# Nanobody design against a Natrialbaceae PD(D/E)XK endonuclease domain-containing protein

Target, a PD(D/E)XK endonuclease domain-containing protein from Natrialbaceae: MPSHKSNKFGTAVEKRVVDKYRLELSRSPWHDALMQNGKPVEIKSTRLEHADGEAGNFKIYEKYHRKLRRHDGYYVFGVYRPSPFKILKLKRKHSSQLPRLSWHGGGSHRGTQQAKVSIGAIF

Starting nanobody, numbered sequentially along the chain: QVQLVESGGGLVQTGGSLRLSCAASGRTDSIKIMGWFRQAPGKEREFVSSIDLVFGVTFYANSVKGRFTISRDNAKNTVYLQMNSLKAEDTAVYYCAAILSLNVNQRKAKYYKYWGQGTQVTVSS

Every structure and binding outcome described here is a computational prediction, and none has been measured.

## 1. Q106T

The first variant replaces Gln106 in the binder's CDR3, which has no steady contact with the target. The change is predicted to be harmful, so the starting design remains the incumbent.

The variant has no reliable binding pose. Threonine is shorter and branches next to the backbone, which could alter the loop's shape, but no lost side-chain contact explains the result.

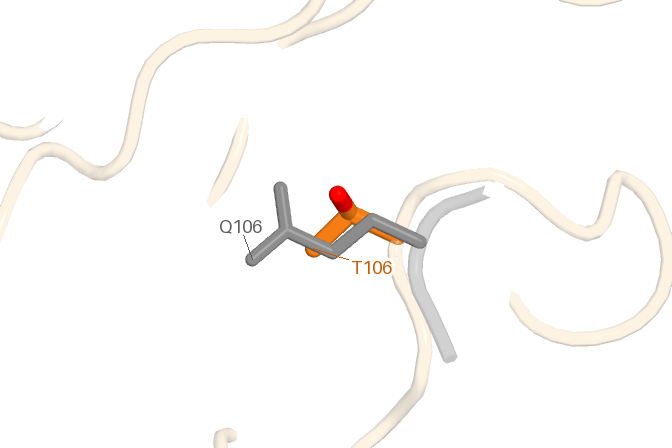
Q106T, with no target residue near enough to draw; in the close-ups the old side chain is gray, the new one orange and any target residues blue. These views use one predicted model apiece and draw its polar contacts as dashes; the text goes by what most predictions agree on, which may be fewer bonds.

## 2. F55K/N105H

The binder's Phe55, in CDR2, packs against target Leu48, Val79, Leu88, Lys89, Ile119 and Phe123. Its Asn105, in CDR3, lies against target Gly53 and hydrogen-bonds to target Glu54 and the backbone of Asp52. Replacing both is predicted to be harmful, and the incumbent stays.

The complex cannot be modelled with confidence. Lysine would bring a charge into a largely hydrophobic pocket, and histidine may not reproduce the amide's hydrogen-bond geometry. Either change could be responsible.

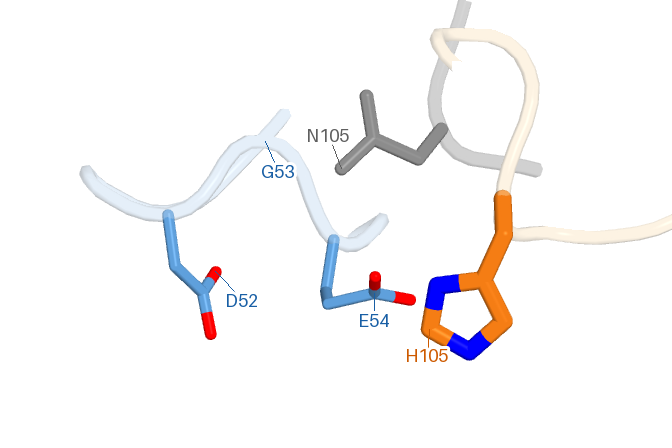
N105H, laid onto the incumbent's pose, beside target Asp52, Gly53 and Glu54.

## 3. V57W/F59Y/L102N/N103S

In the binder's CDR2, Val57 rests on target Leu48 and Leu88, and Phe59 on target Glu49. In CDR3, Leu102 covers target Gly120, while Asn103 packs against target Ser118 and hydrogen-bonds to it and to the backbone of Ile119 and Gly120. Together these changes are predicted to be harmful, and none is kept.

No dependable pose emerges. Tryptophan may crowd the target's leucines, asparagine gives up a nonpolar surface, and serine may fall short of the target backbone, but this variant cannot separate those effects.

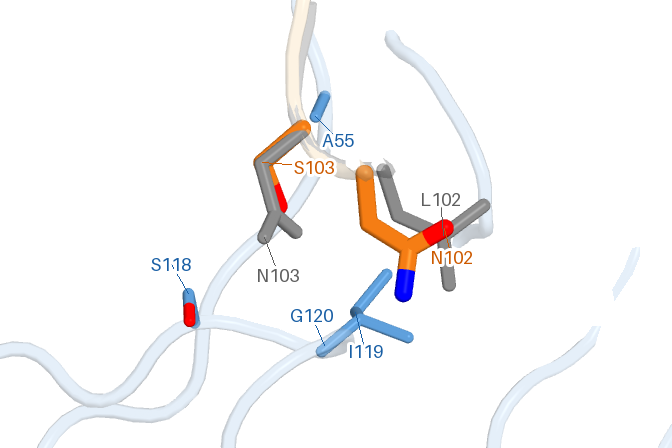
N103S and L102N, laid onto the incumbent's pose, with target Ala55, Ser118, Ile119 and Gly120.

## 4. N103L

Here only the binder's Asn103 changes, the residue that hydrogen-bonds to target Ser118 and the backbone of Ile119 and Gly120. Leucine is predicted to be harmful and is dropped.

The variant's placement on the target is uncertain. Leucine is similar in size to asparagine, but its side chain cannot form hydrogen bonds. It would probably cover the target's polar groups without satisfying them.

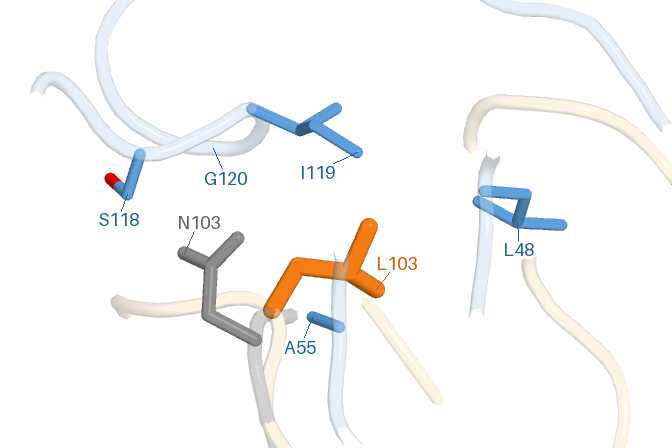
N103L among target Leu48, Ala55, Ser118, Ile119 and Gly120.

## 5. R107Q

Arg107, in the binder's CDR3, forms a salt bridge with target Glu49. Its replacement by glutamine is predicted to be harmful, leaving the incumbent in place.

There is no trustworthy pose from which to read new contacts. Glutamine has less reach and no positive charge, either of which may matter beside an acidic target loop that includes Glu49, Asp52 and Glu54.

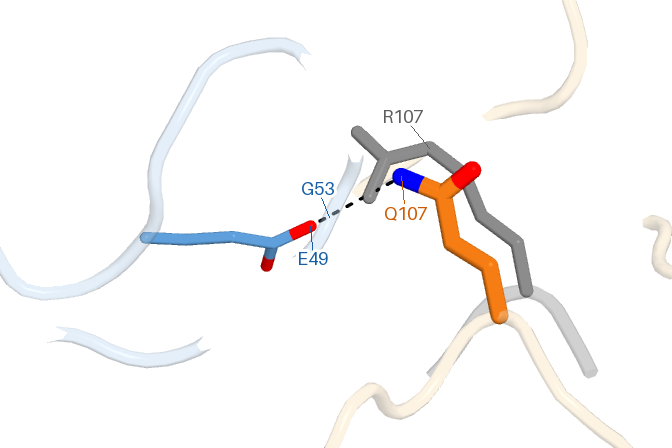
R107Q near target Glu49 and Gly53.

## 6. D52P/F55Y/N105D/K108L

This variant alters the binder's Phe55 in the hydrophobic pocket and Asn105 against the target's Asp52–Glu54 stretch. It also replaces binder Asp52, which grazes target Leu48, and binder Lys108, which grazes target Glu54. The combination is predicted to be harmful and is set aside.

The pose is again unreliable, and several causes are plausible. Proline constrains CDR2, and tyrosine adds a hydroxyl to a nonpolar site. The CDR3 changes add a negative charge and remove a positive one beside the acidic target loop.

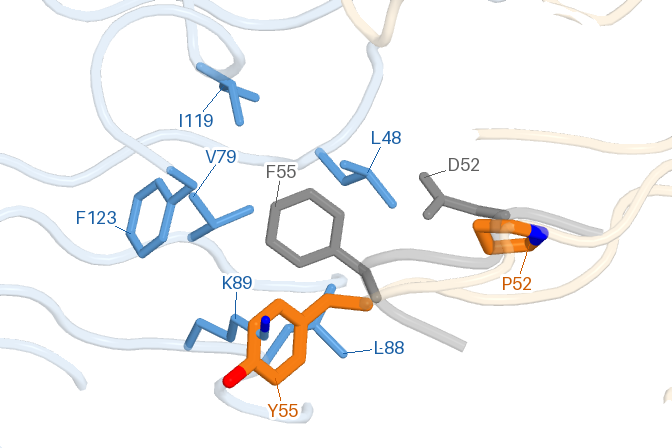
F55Y and D52P, laid onto the incumbent's pose, with target Leu48, Val79, Leu88, Lys89, Ile119 and Phe123.

## 7. Q106G

The binder's Gln106, which has no lasting contact with the target, now becomes glycine. This change is predicted to be harmful, and the starting design is still the incumbent.

The prediction does not settle on a convincing pose. Glycine might make CDR3 too flexible, although the contacts themselves offer no explanation.

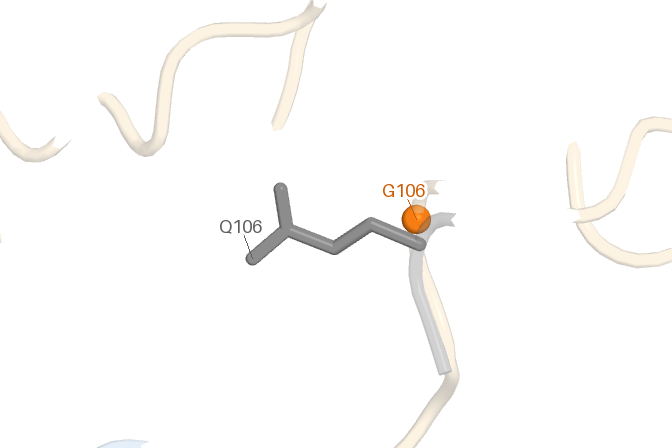
Q106G, with no target residue close enough to show.

## 8. V104M/N105Q

The binder's Val104 only brushes target Gly53 and Ala55, while its neighbour Asn105 hydrogen-bonds to target Glu54 and the backbone of Asp52. Lengthening both side chains is predicted to be harmful, so neither change is retained.

No well-supported pose is found. Glutamine keeps the amide but may carry it past its partners, and methionine may fit poorly against the target loop. Each variant that replaces Asn105 also changes something else, so its importance is suggested without being isolated.

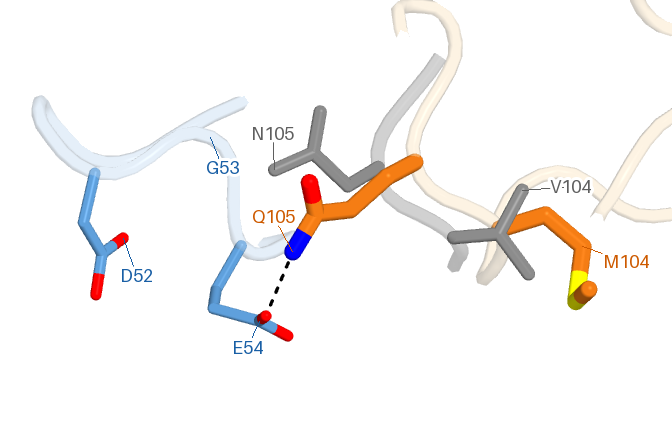
N105Q and V104M beside target Asp52, Gly53 and Glu54.

## 9. N103D

The binder's Asn103, which hydrogen-bonds to target Ser118 and the backbone of Ile119 and Gly120, becomes aspartate. The change is predicted to be very helpful, and this variant becomes the incumbent.

Asp103 keeps those hydrogen bonds, and its packing shifts from target Ser118 to Ile119. Target Ile119 and Gly120 begin a short helix, where backbone NH groups typically lack partners and a negative charge is welcome. A carboxylate probably accepts hydrogen bonds there more strongly than a neutral amide of nearly the same shape.

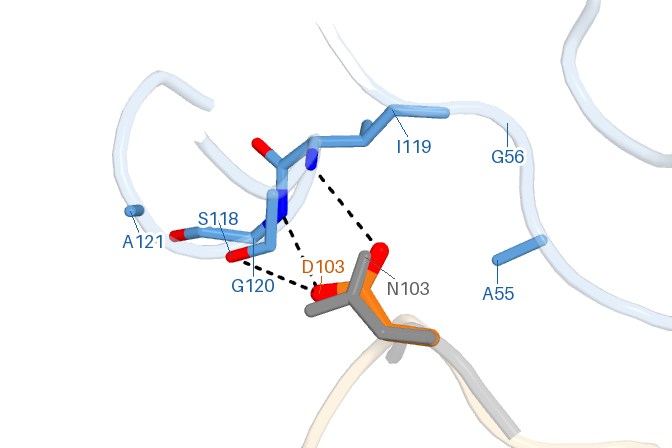
N103D with target Ala55, Gly56, Ser118, Ile119, Gly120 and Ala121.

## 10. G56D/Q106T

Neither Gly56 in the binder's CDR2 nor Gln106 in its CDR3 has a steady target contact. Changing them together is predicted to be helpful, and both changes join Asp103 in the new incumbent.

The new side chains make no steady contact either, so the interface does not explain the gain; loop shape or overall charge may contribute. Q106T alone is predicted to be harmful in the starting design. Here it may be helped by Asp103 or Asp56, or it may simply be carried along by a useful G56D.

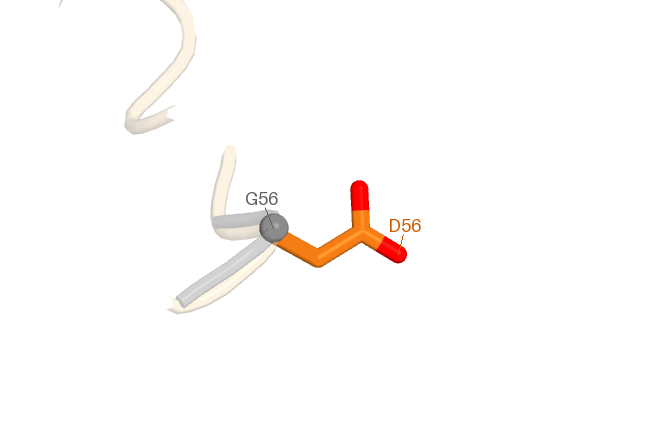
G56D, with no target residue within drawing range.

## 11. M34V/D52N/V57A/V104I

The binder's Met34, in CDR1, has no steady target contact. Its Asp52 grazes target Leu48, Val57 packs against target Leu48 and Leu88, and Val104 brushes target Gly53. The set is predicted to be helpful, and all of it passes into the incumbent.

Binder Asn52 now packs against target Leu48, while Ala57 retains only Leu88. Val34 still has no steady contact, and Ile104 still just brushes target Gly53. Elsewhere, binder Phe59 gains packing on target Leu48, and Asn105 packs against and hydrogen-bonds to target Glu54. Lost are the hydrogen bond from binder Val54's backbone to target Lys89, Asp103's packing on target Ala55, and Arg107's salt bridge with target Glu49.

A neutral residue at binder position 52 and a smaller one at 57 may let CDR2 settle around target Leu48, though no single change can take the credit. That salt bridge is evidently dispensable in this background.

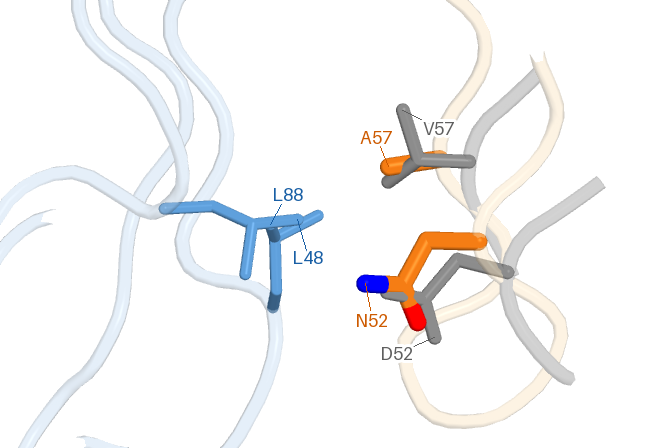
V57A and D52N beside target Leu48 and Leu88.

## 12. D103N

The binder's Asp103 packs against target Ser118 and hydrogen-bonds to it and to the backbone of Ile119 and Gly120. Returning it to asparagine is predicted to be harmful, so aspartate stays.

Asn103 makes the same contacts, which points to their chemistry as the difference. With aspartate preferred in both backgrounds, the likely reason is its negative charge at the start of the target helix.

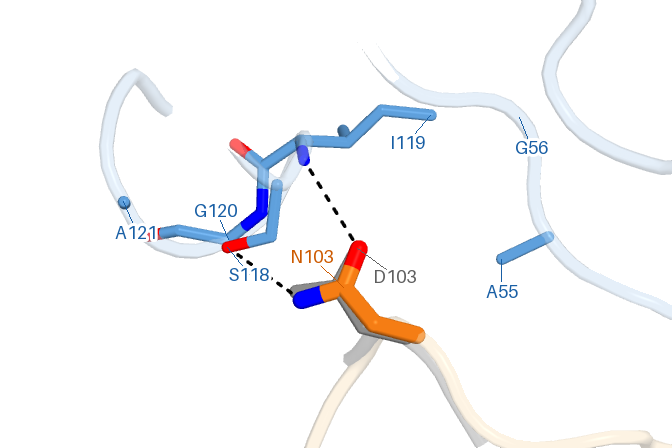
D103N with target Ala55, Gly56, Ser118, Ile119, Gly120 and Ala121.

## 13. T58I/D103E

Thr58, in the binder's CDR2, lightly touches target Arg81, and Asp103 hydrogen-bonds to target Ser118 and the adjoining helix backbone. This pair of changes is predicted to be very harmful, and the incumbent is unchanged.

Ile58 has no steady contact. Glu103 still packs against and hydrogen-bonds to target Ser118, but loses the backbone of Ile119 and Gly120. Binder Asn52 and Ala57 come away from target Leu48 and Leu88 respectively, and Thr106 loses a backbone-to-backbone hydrogen bond with target Gly53. Arg107 regains its salt bridge with target Glu49, which does not make up the difference.

Glutamate probably has the charge this site favors but too much length, although T58I may share the blame.

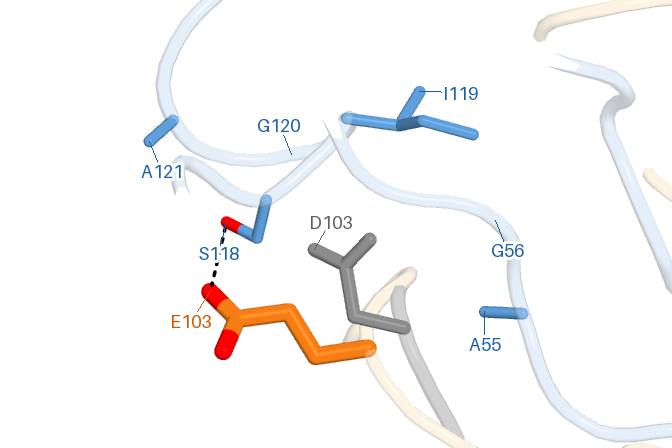
D103E with target Ala55, Gly56, Ser118, Ile119, Gly120 and Ala121.

## 14. I99S

Ile99, near the start of the binder's CDR3, makes no sustained contact with the target. Serine here is predicted to be helpful and is carried forward.

Ser99 has no steady contact either, and binder Ala57 loses its packing on target Leu88. The contacts do not account for the gain. A small polar residue at the base of CDR3 may help the loop adopt its bound shape.

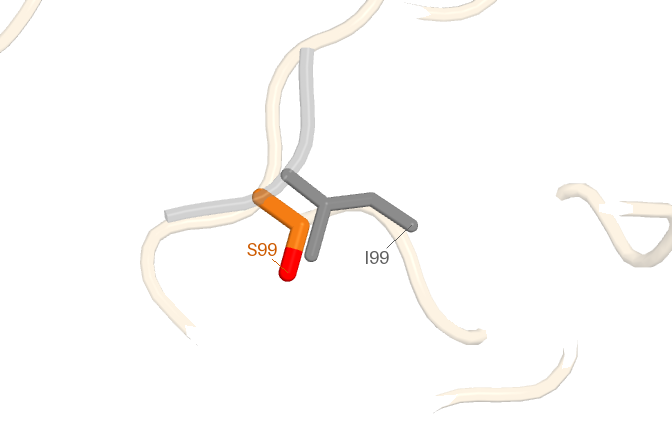
I99S, with no target residue near enough to appear.

## 15. F55V

The binder's Phe55 sits among target Leu48, Val79, Leu88, Lys89, Ile119 and Phe123. Shrinking it to valine is predicted to be very harmful, and phenylalanine is retained.

Val55 still touches target Leu48, Leu88 and Lys89 but no longer reaches Val79, Ile119 or Phe123. Binder Leu102 picks up target Phe123, while Thr106 loses its packing on target Glu49. Because valine is also hydrophobic, the likely problem is size: it leaves part of the pocket empty.

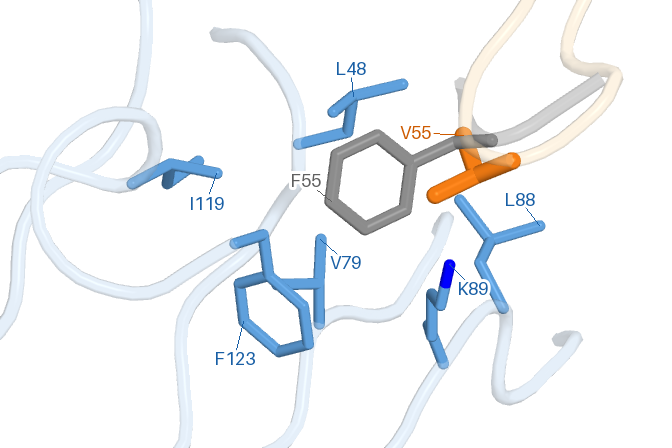
F55V among target Leu48, Val79, Leu88, Lys89, Ile119 and Phe123.

## The final design and what the target wants

The best design overall is variant 14, which carries M34V/D52N/G56D/V57A/I99S/N103D/V104I/Q106T. It has a confidently modelled interface and is predicted to bind far better than the starting nanobody.

Final sequence: QVQLVESGGGLVQTGGSLRLSCAASGRTDSIKIVGWFRQAPGKEREFVSSINLVFDATFYANSVKGRFTISRDNAKNTVYLQMNSLKAEDTAVYYCAASLSLDINTRKAKYYKYWGQGTQVTVSS

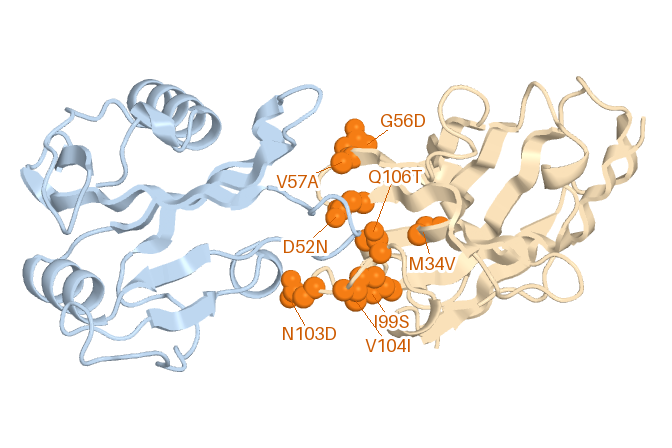
The whole final complex, with the target pale blue, the binder pale orange and the side chains that differ from the start shown as orange spheres.

The predictions most clearly favor two binder residues. Position 55 suits a large nonpolar ring, phenylalanine, in the pocket formed by target Leu48, Val79, Leu88, Lys89, Ile119 and Phe123. Position 103 suits a short acidic side chain, aspartate, which in the final model hydrogen-bonds to target Ser118 and the backbone of Gly120. Around these sites, binder Asn52 and Phe59 pack against target Leu48, Phe59 also meets Glu49, and Leu102 covers Gly120. The backbone of binder Thr58 hydrogen-bonds to target Arg81.

Along the target's acidic loop, the predictions favor a close fit by polar side chains and backbone. Binder Asn105 hydrogen-bonds to target Glu54 and the backbone of Asp52, and Thr106 to Glu49. Binder Ile104 and Thr106 pair backbone to backbone with target Ala55 and Gly53 respectively. Arg107 looks worth keeping even without its salt bridge, as it hydrogen-bonds to the backbone of target Ala51 and packs against Asp52 and Gly53. Away from the contacts, serine is favored over isoleucine at binder position 99.

The predictions argue against shrinking binder Phe55, making position 103 neutral or hydrophobic, and swapping Arg107 for glutamine. Lysine or tyrosine at 55, glutamate at 103 and replacements for Asn105 also appear unfavorable, with less certainty because each is tested only alongside other changes.